Side-chain choices for a minibinder against bacterial carbonic anhydrase

The starting design is a helical minibinder of 86 residues that the model cannot place reliably on its target, a bacterial carbonic anhydrase.

Target sequence: MQESERHDGFEDGHIAPAEMYAPPRRKLAVLTCMDARIDLDALFELKLGDAHVIRNAGGIATEDAIRSLAASQRLLETEEILVVQHTDCGVHRINPLEFAAQVGADTGETPDWDVPVTDSPATTLALTLEILRNSKAIPHRDRIRGSVLDLASGDLIDEDAVGS

Starting design: SQEELEIGKERLRIHAKKTFENIDEFKKTGKKSYLNKAMMELMHLILLYLSFMNDEETYKIYKDDPILDESENAIKIAKKTIKELQ

Co-folded model of the target and the binder:
């Protein structure tokens, strides 16, 4: 390879992010909680460019998450979805009623939305998977799967083993 | 607090109301987006209801209020209705 053919990329096979093929190499999108302790590289050996990662409060199927997953599949070639819930919603349990009341006290307007966090990640996973599996905006619904990450142990518990 | 209690009851009622409103819009229009929105509202209703049922202190506050029975019934009806429409 001649040196003049390498412009803005990395030498020795590394590729600058802007020169990478935009569709993820693993054709995978991950929906998970925003919790900063979830390390997707460690869990799934994801490298830069491997997967779309969609994160929100609770790791749930919001309208925005479905929009992102639909664009992921329809525009950017993904065909598999992995939903990852976890056993510890943050360092402290979020009380959605206290959260709404505090926002209302601070702003003068109580939100008409909430963050639905429970102490049952298995239930949340099952509901999220059902919504995604029934969302016609997502064309590849036959490869949607889920796991619960036990943050204390680092173990992933497959959806077939949770909720039993 | 009393404000938190009233917010919780109102949230359960709103999610149930929106679930059935979206079911009705699906029946009127045939647009699957309304059925999907109903399922999302039902998810919120179920999760909030479970948070009340699974927290002992919260359950004690609401156990004599009809909202828990109303919510459970709404969940059962909505699940059955959505399943039949899918």
């Amino acid at each position: 390879m001649q040196e003049s053919e390498r412009h803005d990329g990395f030498e020795d096979g590394h590729i600058a992010p802007a020169e990478m093929y935009a569709p993820p190499r693993r054709k995978l999108a991950v929906l998970t909680c925003m919790d900063a302790r979830i390390d997707l590289d460690a869990l799934f050996e994801l490298k830069l460019g491997d997967a779309h990662v969609i994160r929100n409060a609770g790791g749930i199927a919001t309208e925005d998450a479905i929009r992102s997953l639909a664009a992921s599949q329809r525009l950017l070639e993904t065909e598999e979805i992995l939903v990852v819930q976890h056993t510890d919603c943050g360092v402290h349990r979020i009380n959605p009623l206290e959260f709404a009341a505090q926002v209302g006290a601070d702003t003068g307007e109580t939100p008409d939305w909430d963050v639905p966090v429970t102490d049952s990640p298995a239930t949340t996973l099952a509901l999220t998977l059902e919504i995604l599996r029934n969302s016609k905006a997502i064309p590849h619904r036959d490869r949607i799967r889920g796991s619960v990450l036990d943050l204390a142990s680092g173990d992933l518990i497959d959806e077939d083993a949770v909720g039993s | 607090s009393q404000e938190e209690l009233e917010i919780g009851k109102e949230r359960l009622r709103i999610h149930a109301k929106k679930t059935f409103e979206n079911i009705d819009e699906f029946k009127k229009t045939g647009k699957k987006s309304y059925l999907n929105k109903a399922m999302m509202e039902l998810m919120h209703l179920i999760l909030l209801y479970l948070s009340f049922m699974n927290d002992e202190e919260t359950y004690k506050i609401y156990k004599d209020d009809p909202i828990l029975d109303e919510s459970e019934n709404a969940i059962k009806i909505a699940k059955k209705t959505i399943k039949e429409l899918q």

All structures here are modeled, so every effect on binding is a prediction rather than a measurement. Each candidate is made from, and compared with, the best design so far, called the parent. Substitutions are always in the binder.

1. Problem: G8A and R11Q alter helix 1, where neither original residue has dependable contacts. What do they do together?
Solution: Predicted binding is reduced, and the start remains the parent. The placement is still uncertain, so contacts offer no explanation.

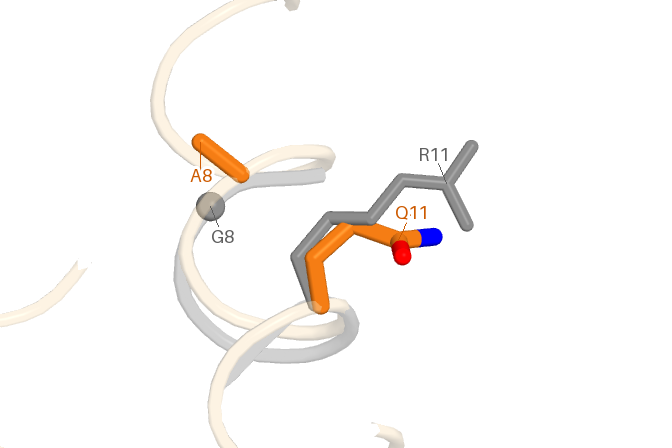
G8A and R11Q, with the old binder overlaid on the new pose: old side chains are gray, new ones orange, and target residues blue when near enough to draw (none here). These views use one predicted model apiece and draw its polar contacts as dashes; the discussion ignores those that don't recur across predictions.

2. Problem: I7L reshapes a side chain in helix 1, and M39K adds a charge to helix 2. With their original partners unknown, how does the pair fare?
Solution: Computed binding goes down, and both are dropped. No reliable pose emerges, and neither substitution can be blamed alone.

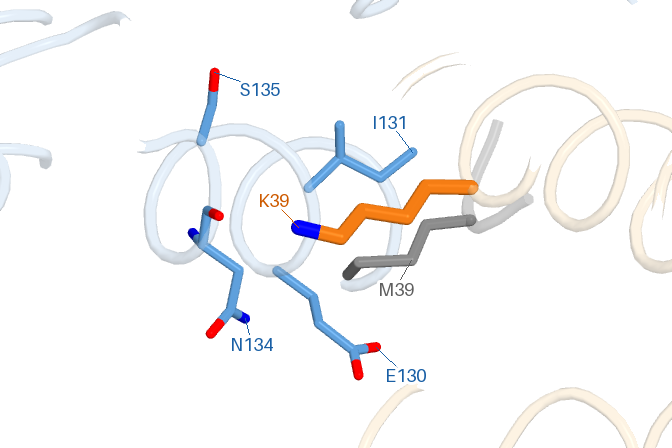
M39K with target residues E130, I131, N134 and S135.

3. Problem: N36D adds an acid and L47Q a polar amide to helix 2, again with no established contacts. What follows?
Solution: This candidate is a poorer predicted binder and is set aside. Its position is too doubtful to suggest why.

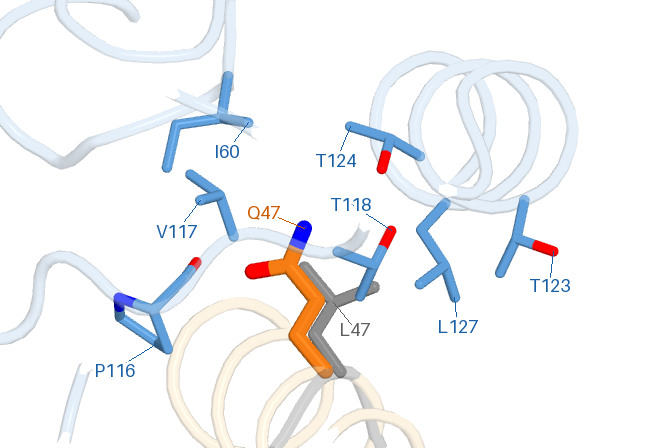
L47Q among target residues including P116, T124 and L127.

4. Problem: M43W replaces a flexible helix 2 methionine, its partners undetermined, with a bulky ring. How does the model respond?
Solution: Predicted affinity falls, so M43 stays. Tryptophan may be too large, but there is no trustworthy pose to confirm that.

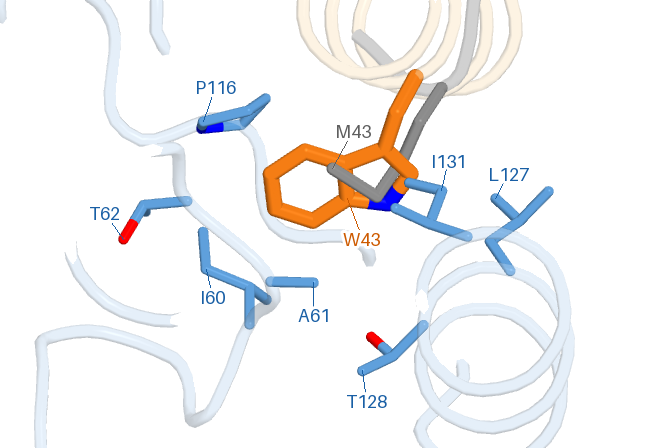
M43W among target residues including I60, L127 and I131.

5. Problem: K32H exchanges a helix 2 lysine, also without defined contacts, for a mostly neutral histidine. What is the effect?
Solution: The candidate is far more likely to bind, by the model, and becomes the parent. It now has a credible pose, with H32 against target K136. Removing repulsion between two lysines is a plausible reason.

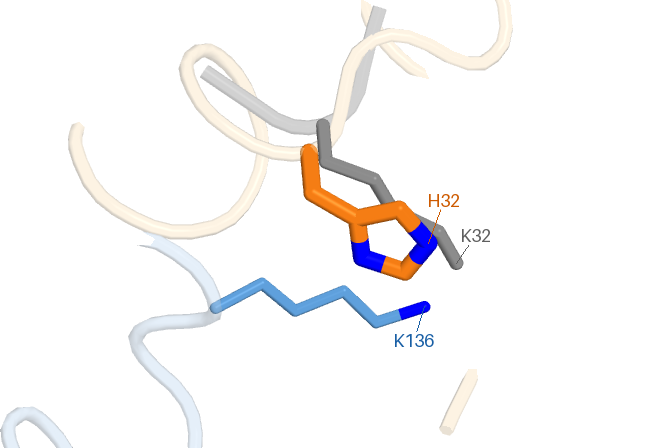
K32H with target residue K136.

6. Problem: M40 in helix 2 touches target T62, E63, I66 and I131. What does M40I do?
Solution: Predicted binding is improved, and I40 is carried forward. It keeps those partners except I66, while binder K37 gains contact with target E63. The shorter, stiffer side chain may let the helix settle more snugly.

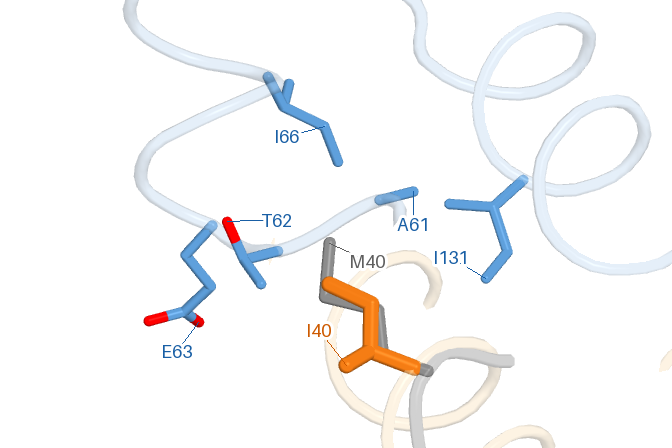
M40I with target residues A61, T62, E63, I66 and I131.

7. Problem: I46 in helix 2 rests on target L127. How does I46W compare?
Solution: Computed binding goes down, so the parent keeps I46. W46 still meets L127, and binder L50 now reaches target T123. These contacts do not explain the loss, though the ring may fit awkwardly.

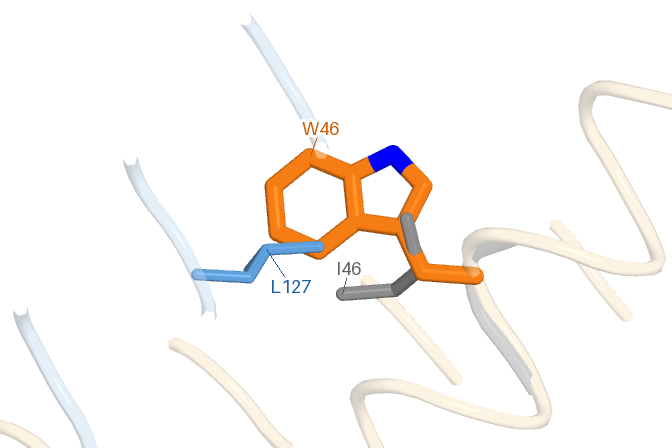
I46W with target residue L127.

8. Problem: E4 in helix 1 lies against target L97 and near target E98. What comes of E4L?
Solution: Predicted affinity rises, making this the parent. L4 contacts both residues, and binder H15 meets target D114. Leucine probably relieves repulsion between the glutamates while giving L97 a nonpolar partner.

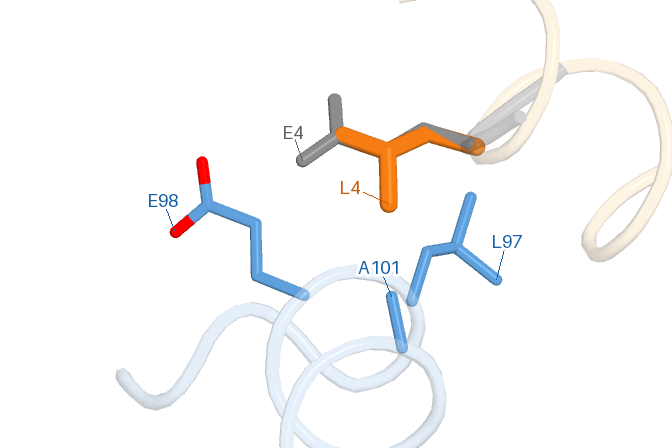
E4L with target residues L97, E98 and A101.

9. Problem: I14 in helix 1 has no consistent target partner. Does I14R make a difference?
Solution: Predicted binding is essentially unchanged, and the parent stands. R14 touches target D112 and hydrogen-bonds to its backbone, but the cost of ordering a long side chain may cancel the benefit.

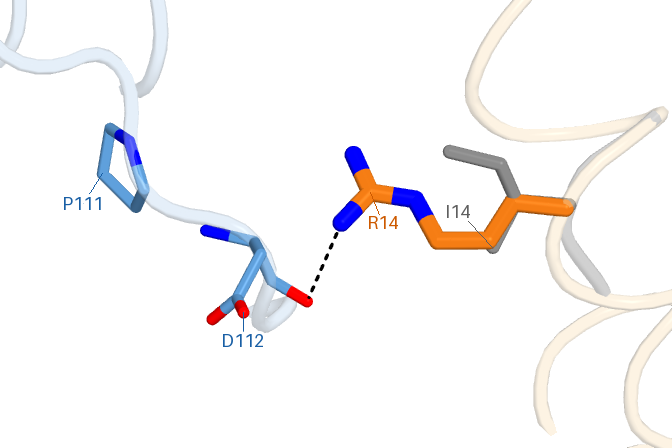
I14R with target residues P111 and D112.

10. Problem: L4 sits against target L97 and E98. What happens when L4F makes this helix 1 position aromatic?
Solution: Computed binding holds about level, and L4 is retained. Phenylalanine has the same partners, suggesting that either nonpolar side chain serves.

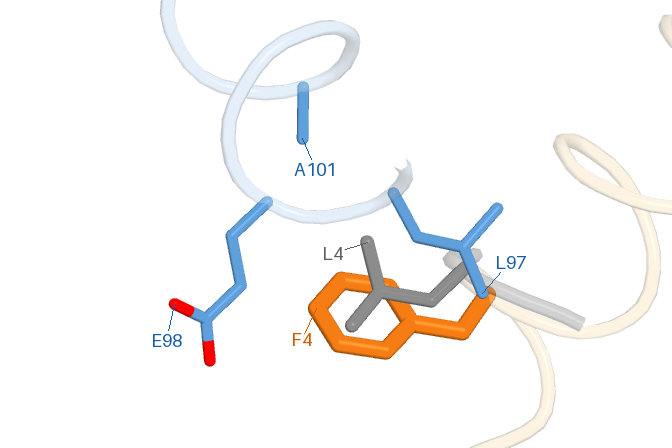
L4F with target residues L97, E98 and A101.

11. Problem: R11 in helix 1 lies along target loop residues D112, W113 and D114, forming a salt bridge with D114. How does R11Y fare?
Solution: Predicted affinity is about the same, so R11 stays. Y11 contacts target A100, W113 and D114 and hydrogen-bonds to the backbone of P111 and W113. Binder H44 also gains a hydrogen bond to target D114 and contact with P116. Together these may offset the lost salt bridge.

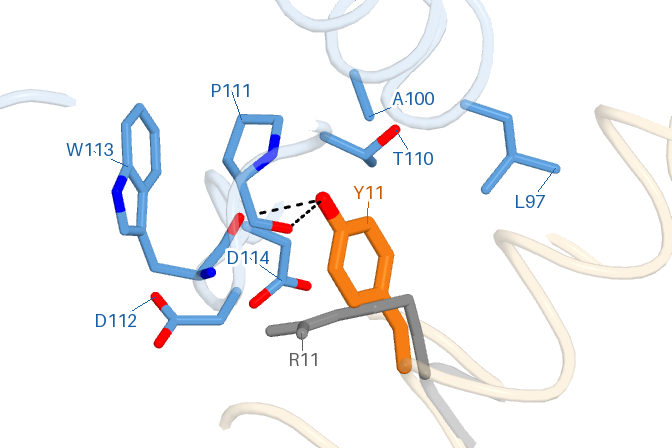
R11Y with target residues including A100, P111, W113 and D114.

12. Problem: E3 in helix 1 grazes target A101, and the binder's terminal Q86 hydrogen-bonds to target N134. What do E3I and Q86L do together?
Solution: They leave predicted binding much as it was, and neither is kept. I3 has no lasting contact, while L86 leans on N134. Both positions may be peripheral, although opposing effects could be hidden.

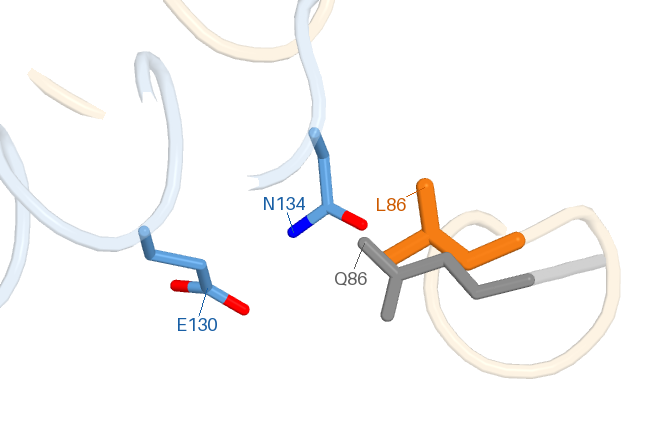
Q86L with target residues E130 and N134.

13. Problem: R11A shortens the arginine that lines target D112, W113 and D114 and pairs with the charge of D114. What results?
Solution: By the model, this candidate is less likely to bind, and it is discarded. A11 has no steady hold on the target. That loss apparently outweighs new contacts from binder H44 to target D114 and P116, and from binder L47 to P116. Given the tyrosine result, reach seems to matter more than charge.

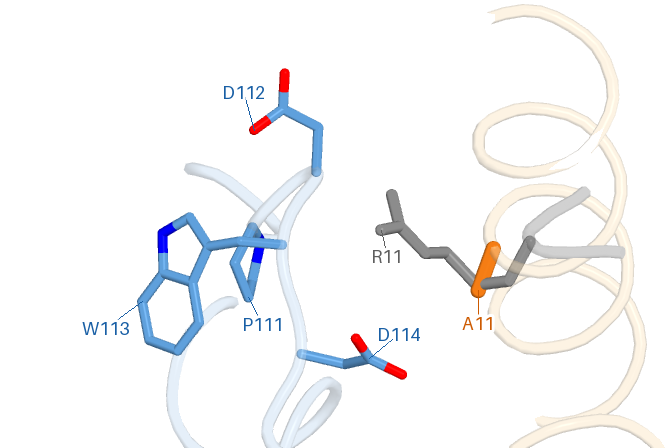
R11A with target residues P111, D112, W113 and D114.

14. Problem: I14 in helix 1 lacks a regular partner, while N36 in helix 2 touches target S135. What does combining I14R with N36I do?
Solution: Computed binding goes up, and both enter the parent. R14 again hydrogen-bonds to the backbone of target D112, and I36 covers target N134 and S135. Binder L50 meets target T123 and binder N54 hydrogen-bonds to target S120, while binder H15 loses its packing against target D114. Since I14R alone is neutral, N36I probably makes the difference through broader packing, perhaps with help from R14.

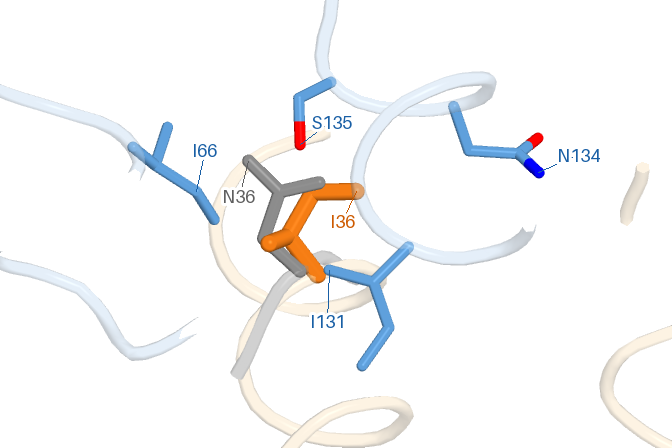
N36I with target residues I66, I131, N134 and S135.

15. Problem: In this parent, R11 hydrogen-bonds to the backbone of target P111 and W113 and forms a salt bridge with D114. What does R11N change?
Solution: Predicted affinity scarcely moves, and R11 remains. N11 only brushes D114, while binder I7 gains contact with target T110. Arginine's bonds appear dispensable here, though the contacts do not fully explain why.

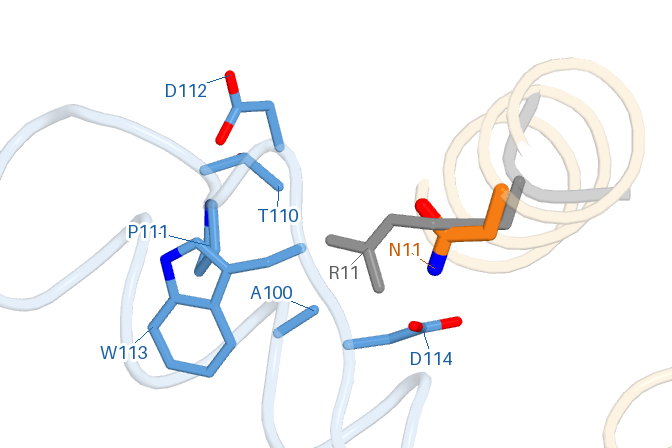
R11N with target residues including T110, P111, W113 and D114.

16. Problem: R11I puts a branched hydrocarbon in place of the arginine bonded to target P111, W113 and D114. How does it compare?
Solution: The candidate is about as good a predicted binder as the parent, which is kept. I11 rests against D114 and binder H44 against target P116, while binder N54 loses its hydrogen bond to target S120. Some contact with the loop may suffice, whatever the charge.

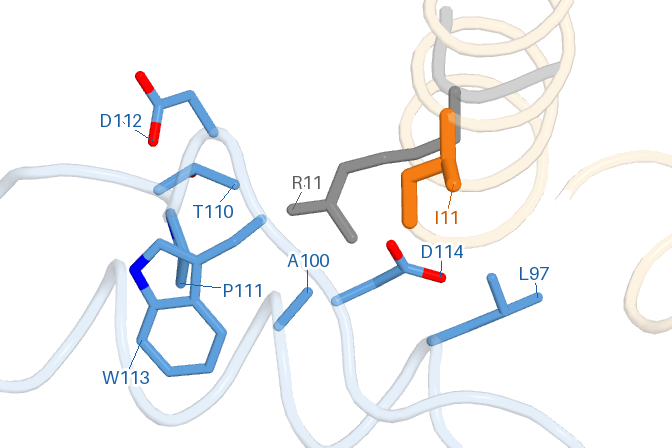
R11I with target residues including P111, D112, W113 and D114.

The best design overall is candidate 14, which carries E4L, I14R, K32H, N36I and M40I. It is a far better predicted binder than the start, with a confidently modeled interface.

Final design: SQELLEIGKERLRRHAKKTFENIDEFKKTGKHSYLIKAMIELMHLILLYLSFMNDEETYKIYKDDPILDESENAIKIAKKTIKELQ

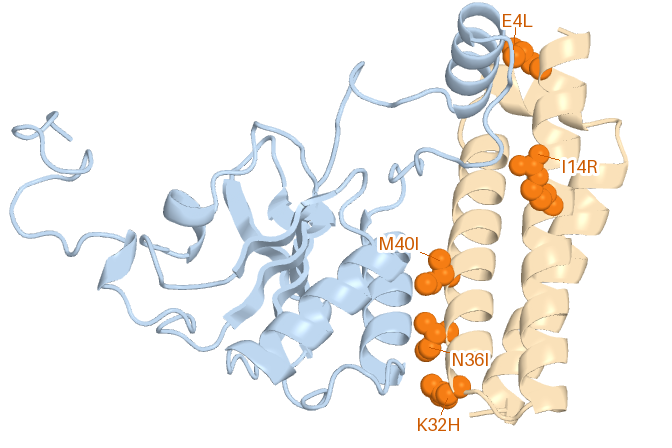
The whole final complex, with the target pale blue, the binder pale orange and the side chains that differ from the start as orange spheres.

Against this target, the predictions favor a nonpolar face on binder helix 2. M39, I40, M43, I46 and L47 cover the patch around target L127 and I131, with isoleucine preferred to methionine at 40. At its edge, they favor histidine over lysine at 32, beside target K136, and isoleucine at 36, tested alongside R14, against target N134 and S135.

On helix 1, they favor leucine or phenylalanine at 4, facing target L97 and E98. Position 11 accepts varied side chains that reach the target loop around D114, while arginine at 14 adds little alone. The choices to avoid are like charges facing target K136 or E98, alanine at 11, and tryptophan at 46. Tryptophan at 43 and polar residues at 39 or 47 also look unfavorable, though that evidence comes from uncertain poses and, for 39 and 47, from paired substitutions.